A phenylalanine on a helix of archease, the target protein, sets an aromatic ring among largely polar neighbors. Nearby loops and a strand complete the site, which a 63-residue minibinder meets with two helices and a loop. All structures and binding effects described here are computed, and none is measured.

Target sequence: MIPRHLERPVRYEELDHTADVGIRAYGASLEELFVNAAAGMFSLIADLETVRPRGEVQVQVKGDDLGGLLVNWLQELLFLHETQHLLLCEFEAALDGTSLTGRARGEKIDKHRHELKLAIKAVTYHHLRIDPAKGIAEVIFDI

Starting binder: ESRLRRIIRHKYRQYRPEARSPSELLELLRAAMIYQLEYYPDEYNADRDEILRMIEEVVEELQ

The binder's first helix runs past the target's Gln75, Phe79, Glu82 and Lys121. Its second helix and the following loop reach from target Phe79 and Thr83 to Ile109, Lys111 and Leu116. Every substitution is in the binder, and residues numbered above 63 belong to the target. Each mutant is built on and compared with the baseline, the best design so far, which is initially the starting binder.

With p.Glu18Gln + p.Tyr35His, the binder's predicted affinity for the target falls. Gln18, in the first helix, stays against target Phe79 and replaces a like-charge approach to Glu76 with a hydrogen bond. In the second helix, His35 keeps the tyrosine's hydrogen bond to target His81 but packs only on His85, giving up packing on His81, Glu82, Ile109 and Leu116. The smaller ring's lost coverage may outweigh the charge relief, although the two effects are not separated.

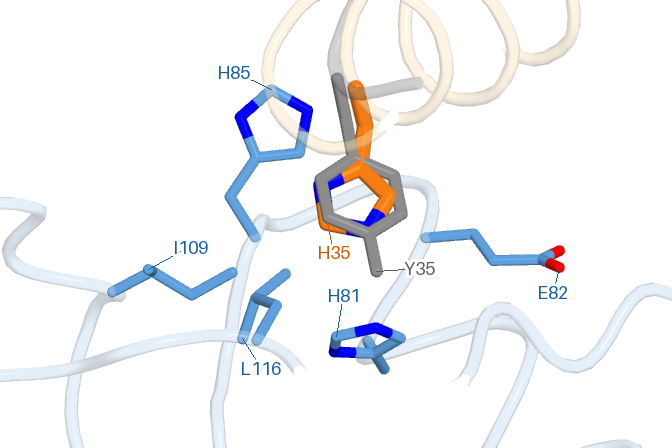
Close-up of p.Tyr35His, with the old side chain in gray, the new one in orange, and target His81, Glu82, His85, Ile109 and Leu116 in blue. Throughout, dashed lines are the polar contacts of just the one model drawn; the text counts only contacts that most of the models share.

Against the target, p.Lys11Tyr + p.Glu18Ile makes for a much worse predicted binder. The mutant cannot be placed reliably, so its contacts are unknown. In the baseline, Lys11 of the first helix forms a salt bridge with target Glu82. A neutral tyrosine cannot supply that pairing, a plausible cost, though Ile18 may also contribute.

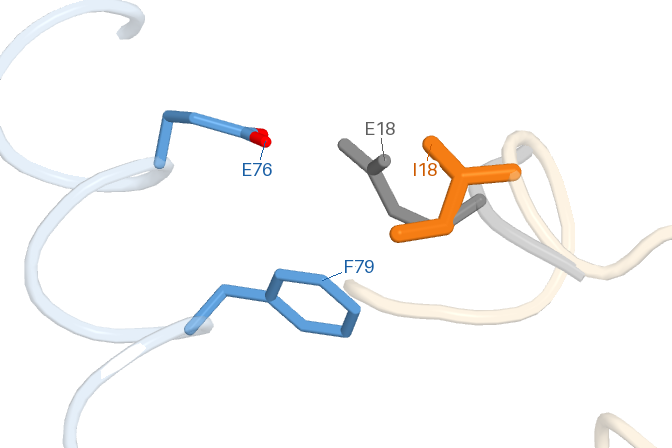
Close-up of p.Glu18Ile near target Glu76 and Phe79, with the mutant superimposed on the baseline pose.

Applied to the baseline, p.Arg3Phe + p.Tyr15Arg is predicted to disfavor binding strongly. Phe3 packs on target Lys121 and Ile143, removing a like-charge pairing with the former and a backbone hydrogen bond to the latter. Further along the first helix, Arg15 touches target Phe79 and forms a salt bridge with Glu76, but loses the tyrosine's packing on Thr83 and hydrogen bond to Glu82. Binder Leu28 and Ala31 also lose contacts, suggesting that better charge matching does not make up for a disturbed fit.

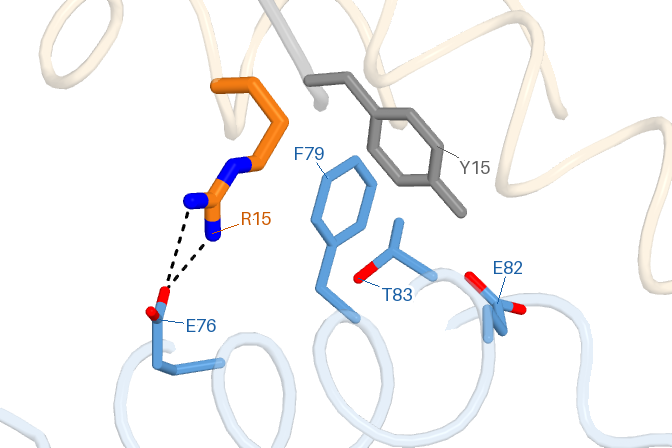
Close-up of p.Tyr15Arg with target Glu76, Phe79, Glu82 and Thr83.

The p.Tyr15Ser + p.Tyr39Trp mutant is expected to bind the target far more weakly. Ser15 still touches target Phe79 but no longer reaches Thr83 or Glu82. Trp39, in the second helix, adds target Lys111 to the tyrosine's packing on Ile109 and Leu116. Both mutants lacking Tyr15 fare badly, which points to its ring and hydroxyl, although each carries another substitution.

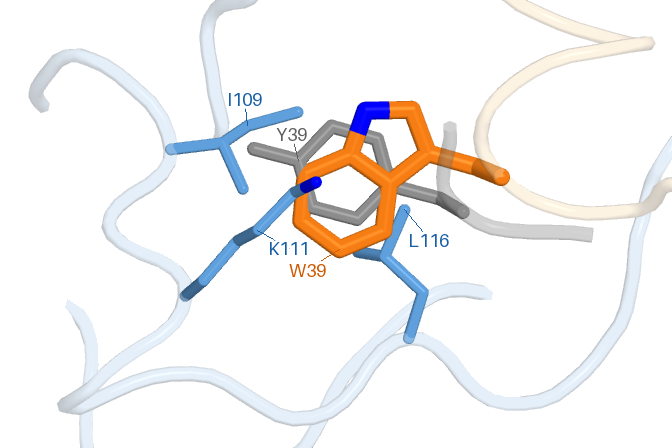
Close-up of p.Tyr39Trp with target Ile109, Lys111 and Leu116.

Under p.Gln14Asn + p.Tyr44Trp, modelled binding is worse. The shorter Asn14, in the first helix, preserves both packing and hydrogen bonding to target Gln75. In the binder's loop, Trp44 rests on target Lys121, which the tyrosine only grazes. Elsewhere, binder Glu18 leaves Phe79 and Ala31 stops packing on Thr83, but the contacts at the substituted positions do not explain the decline.

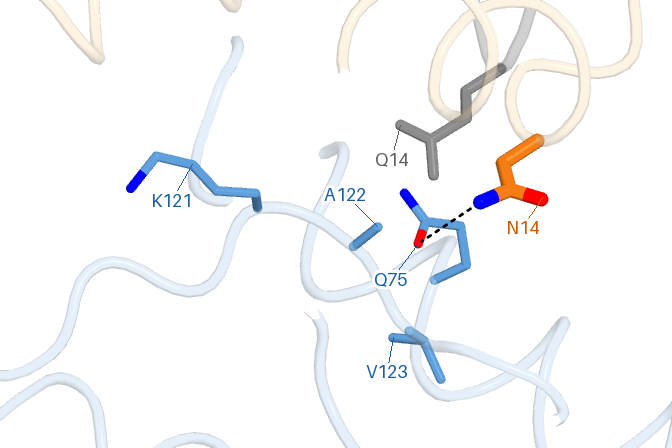
Close-up of p.Gln14Asn with target Gln75, Lys121, Ala122 and Val123.

When p.Glu18Gly modifies the binder, its computed affinity holds roughly steady. Glycine gives up the packing on target Phe79 and also removes the negative charge near Glu76. These effects may cancel, or both may be small. The starting binder remains the baseline.

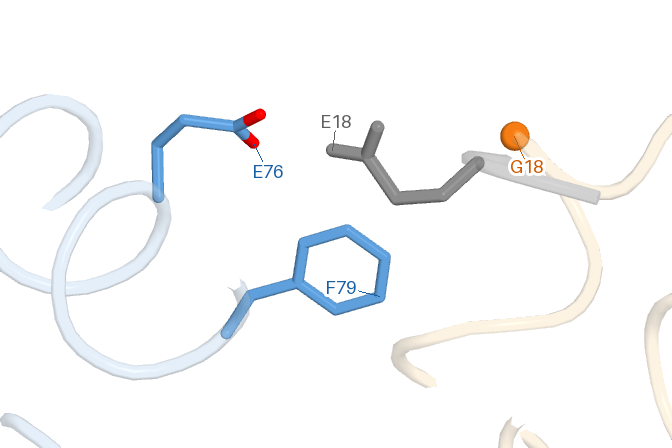
Close-up of p.Glu18Gly with target Glu76 and Phe79.

Against the target, p.Leu28Phe + p.Ala31Ser makes for a better predicted binder. Both positions lie in the second helix. Phe28 covers target Phe79 and Thr83, as leucine does, but with a broader, aromatic surface. Ser31 keeps alanine's packing on Thr83 and backbone hydrogen bond to His85, while its hydroxyl allows further hydrogen bonds to His85 and the Thr83 backbone. Either substitution could account for the gain, which comes despite binder Gln36 losing its hydrogen bond to Lys121. This mutant becomes the baseline.

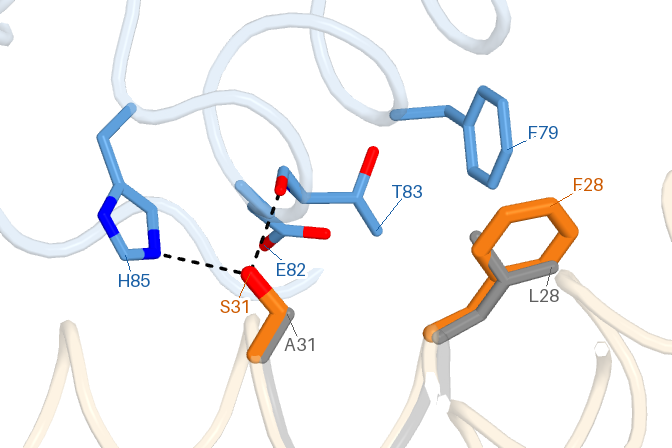
Close-up of p.Leu28Phe + p.Ala31Ser with target Phe79, Glu82, Thr83 and His85.

Applied to the new baseline, p.Tyr40Phe is about neutral for predicted binding. This loop residue still packs on target Leu116, Leu118 and Ala119, but without a hydroxyl it loses its hydrogen bond to the Leu118 backbone. Binder Glu43 gains a salt bridge with Lys121. The hydroxyl appears dispensable, and the baseline retains Tyr40.

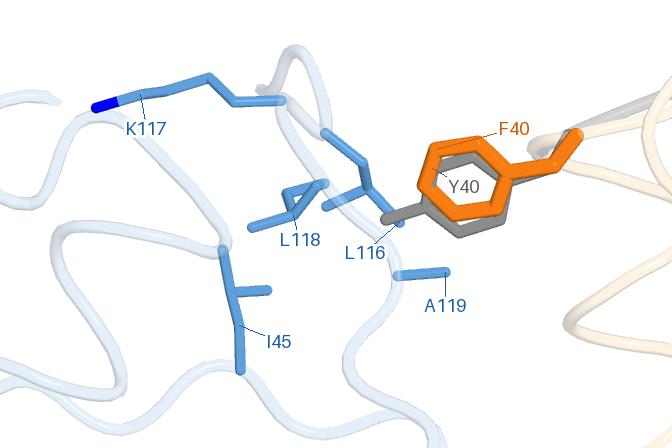
Close-up of p.Tyr40Phe with target Ile45, Leu116, Lys117, Leu118 and Ala119.

The p.Phe28Glu + p.Tyr40Phe mutant probably binds the target much worse, according to the prediction. Phe40 packs as it does when introduced alone, so the loss most likely traces to Glu28. Glutamate still lies against target Phe79 and Thr83, but a carboxylate is costly to shield from water and gains no salt bridge here.

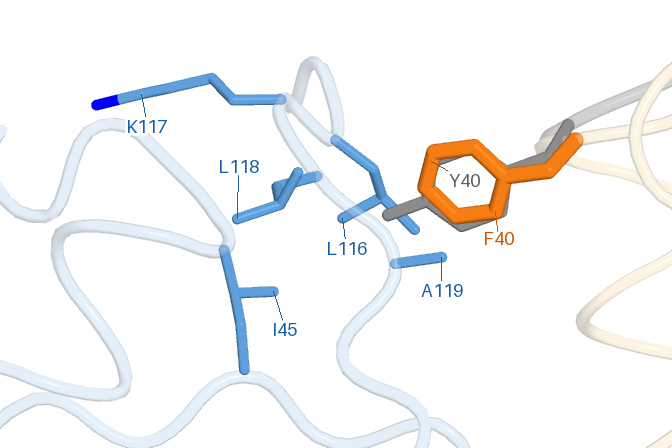
Close-up of p.Tyr40Phe in this double mutant, with target Ile45, Leu116, Lys117, Leu118 and Ala119.

Under p.Ser31Asn + p.Glu43Trp, computed binding weakens. Asn31 retains the contacts with target Thr83 and the backbone hydrogen bond to His85, but loses serine's additional bond to His85. In the loop, Trp43 packs on target Ala119 and Lys121, where the baseline glutamate has no stable partner. Binder Ile7, His10 and Gln14 all lose contacts, so the added bulk at either position may unsettle the first helix.

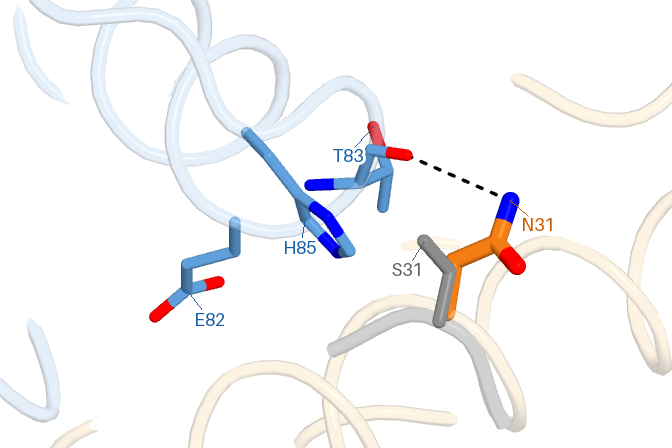
Close-up of p.Ser31Asn with target Glu82, Thr83 and His85.

With p.Phe28Leu + p.Glu38Phe, the binder's predicted affinity drops sharply. No dependable pose emerges. The mutant reverts position 28 and removes the second helix's salt bridge from Glu38 to target Lys111. Because leucine supports a modelled complex in the starting binder, Phe38 is the likelier cause, though it is not isolated.

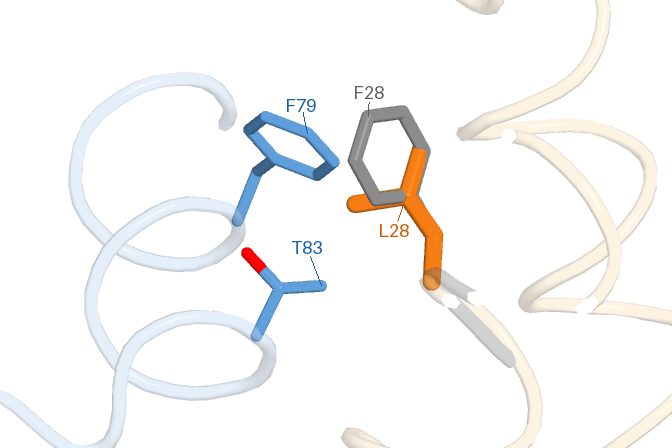
Close-up of p.Phe28Leu near target Phe79 and Thr83, with the mutant overlaid on the baseline pose.

Against the target, p.Ile7Leu + p.Tyr39Ala leaves predicted binding essentially unchanged. Leu7, in the first helix, packs on target Lys121 as isoleucine does. Ala39 keeps Leu116 but loses Ile109 and Lys111, and the Glu38 salt bridge disappears too. Meanwhile, binder Lys11 gains a hydrogen bond to the Lys121 backbone, and Arg3 no longer crowds that lysine's charge. Gains and losses may balance, and neither substitution is carried forward from this mutant.

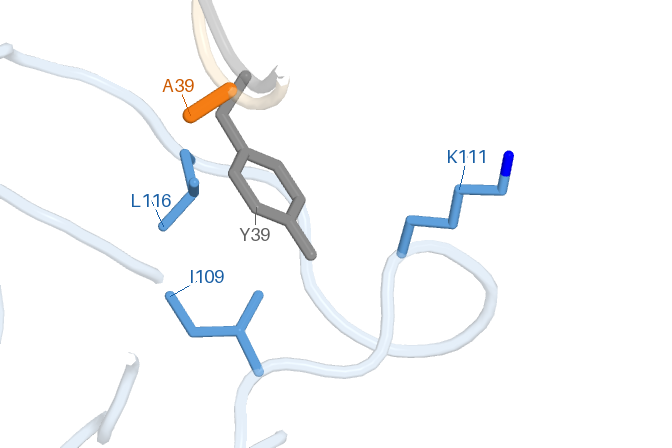
Close-up of p.Tyr39Ala with target Ile109, Lys111 and Leu116.

Applied to the baseline, p.Glu18Pro heavily disfavors modelled binding. Pro18 makes no lasting contact with the target, but neither does the tolerated glycine, so lost contact is an unlikely explanation. Proline lacks a backbone amide hydrogen and restricts backbone geometry, and it may distort this part of the first helix.

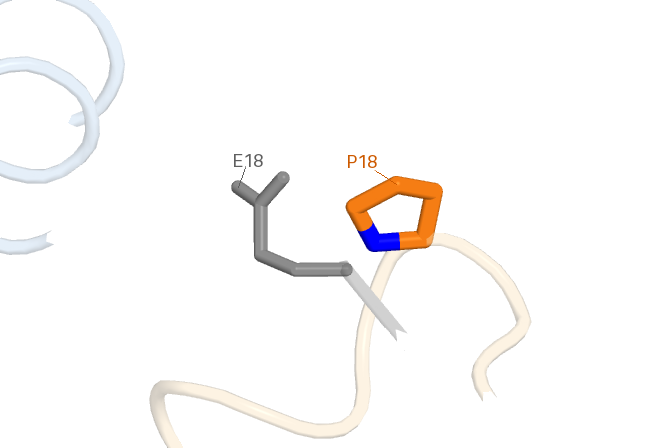
Close-up of p.Glu18Pro, with the baseline binder superimposed on the mutant pose and no target residue near enough to draw.

The p.Gln36Tyr mutant is expected to bind the target better. In the baseline, Gln36 of the second helix only brushes target Ala119. Tyrosine hydrogen-bonds to Glu82 and packs on Lys121, plausibly because its hydroxyl suits the carboxylate while its ring suits the lysine's hydrocarbon stem. Binder Lys11 also gains a hydrogen bond to the Lys121 backbone, although Tyr35 slips off Leu116. As the only substitution, Tyr36 accounts for the gain and joins the baseline.

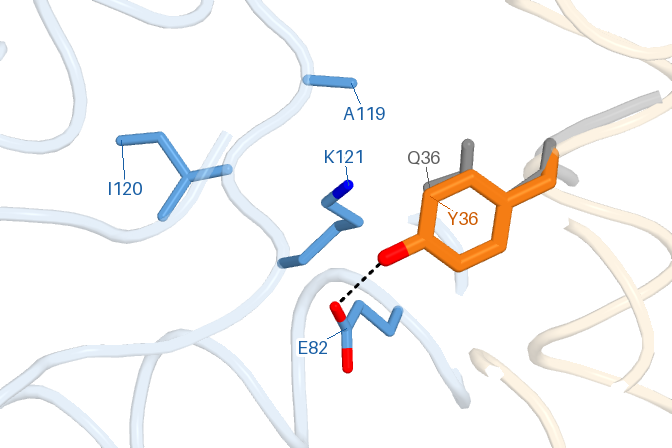
Close-up of p.Gln36Tyr with target Glu82, Ala119, Ile120 and Lys121.

Under p.Ala32Gly, predicted binding is largely unaffected. Alanine and glycine alike make only glancing contact with target Glu82 and Thr83 from the second helix. Binder Gln14 trades packing on Gln75 for a hydrogen bond to the Lys121 backbone, and Tyr39 reaches His85. The methyl group seems to matter little, and the baseline stands.

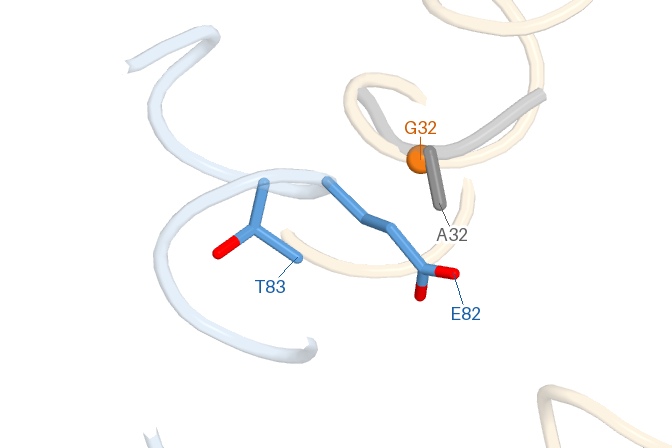
Close-up of p.Ala32Gly with target Glu82 and Thr83.

When p.Ile7Leu + p.Ala32Gly modifies the binder, its computed affinity rises. Leu7 keeps the packing on target Lys121, and Gly32 just grazes Glu82. The gains lie elsewhere: binder Ile34 packs on His85, Tyr36 packs on Glu82, Gln14 again bonds to the Lys121 backbone, and Arg3 loses its like-charge approach to Lys121. Since Gly32 alone is neutral, Leu7 appears to contribute, perhaps by letting the helices settle differently together with the glycine. Both substitutions enter the baseline.

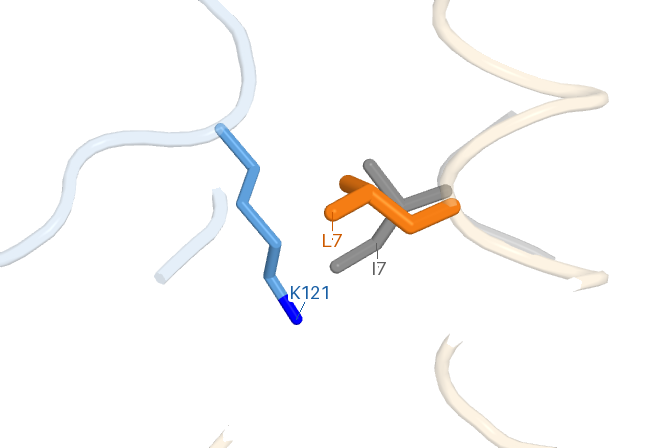
Close-up of p.Ile7Leu with target Lys121.

Against the target, p.Tyr36Asp + p.Tyr39Ser makes for a far worse predicted binder. Its position on the target is uncertain. The substitutions remove the rings that cover target Glu82 and Lys121 on one side and Ile109, Lys111 and Leu116 on the other. Asp36 could also repel Glu82. The earlier tolerance of Ala39 points toward position 36, although that result comes from a different background.

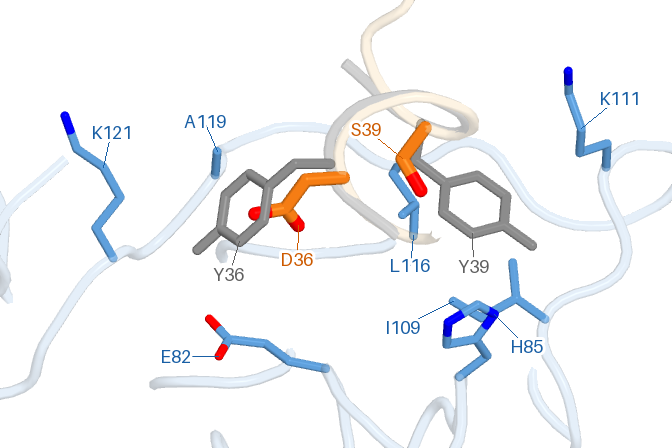
Close-up of p.Tyr36Asp + p.Tyr39Ser, overlaid on the baseline pose, with target Glu82, His85, Ile109, Lys111, Leu116, Ala119 and Lys121.

Applied to the baseline, p.Glu18Phe + p.Tyr40Phe has little effect on modelled binding. Phe18 packs on target Glu76 and Phe79 without the like-charge pairing. Phe40 again keeps its packing and forfeits the hydrogen bond to the Leu118 backbone, while binder Gln14 loses its bond to Gln75. An added ring at position 18 brings no evident benefit, and the pair is not retained.

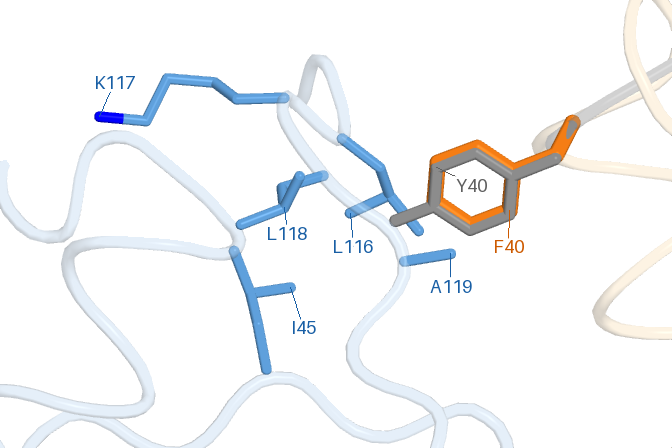
Close-up of p.Tyr40Phe in the Phe18 mutant, with target Ile45, Leu116, Lys117, Leu118 and Ala119.

The p.Glu38Lys + p.Tyr39Leu mutant is predicted to bind the target much more weakly. Lys38 has no stable contact, whereas glutamate packs on target Lys111 and pairs with its charge. Leu39 keeps Ile109 and Leu116 but loses Lys111, and binder Ile34 leaves His85. The Ala39 mutant loses the same salt bridge without a net penalty, so placing a positive charge near Lys111 may be the greater cost, though it is not tested alone.

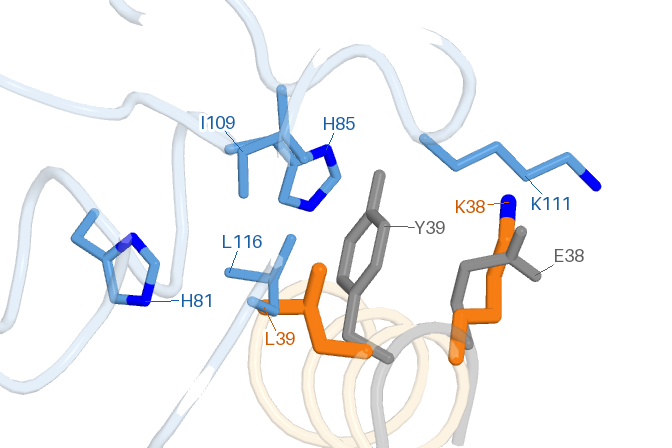
Close-up of p.Glu38Lys + p.Tyr39Leu with target His81, His85, Ile109, Lys111 and Leu116.

The best design overall carries p.Ile7Leu + p.Leu28Phe + p.Ala31Ser + p.Ala32Gly + p.Gln36Tyr. Its interface is modelled with confidence, and its predicted binding is far better than that of the starting binder.

Final binder: ESRLRRLIRHKYRQYRPEARSPSELLEFLRSGMIYYLEYYPDEYNADRDEILRMIEEVVEELQ

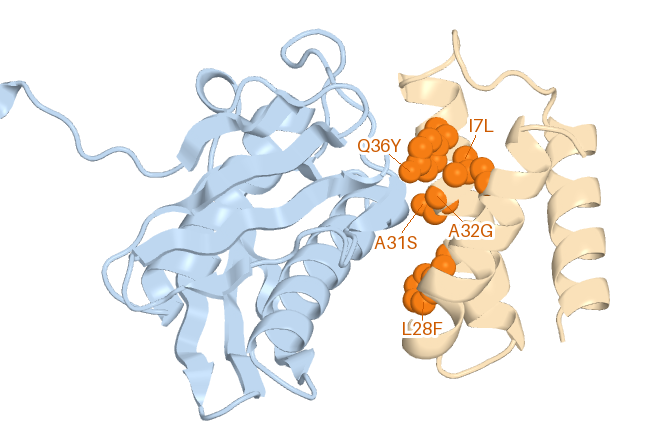
The whole final complex, with the target in pale blue, the binder in pale orange, and side chains that differ from the start as orange spheres.

For this target, the predictions favor aromatic packing supported by well-placed polar groups. Target Phe79 and Thr83 are best covered by binder Tyr15 and Phe28, with a small hydroxyl side chain at position 31 bonding to Thr83 and His85. Target Glu82 takes a positive partner in Lys11 and hydrogen bonds from Tyr15 and Tyr36, the latter being the clearest single gain. Tyr35 spans the target's His81, His85 and Ile109, Glu38 complements Lys111, and either tyrosine or phenylalanine at position 40 covers Leu116, Leu118 and Ala119. Leu7 against target Lys121 is favored in combination with Gly32.

The predictions argue most directly against proline at binder position 18, which otherwise accepts side chains as different as glycine and phenylalanine, and against a carboxylate at position 28. With less certainty, because the evidence comes from paired substitutions, they also disfavor replacing Lys11 or the tyrosines at 15, 35 and 36, and putting lysine or phenylalanine at 38. Extra bulk is no general remedy, as none of the mutants with tryptophan at 39, 43 or 44 improves predicted binding.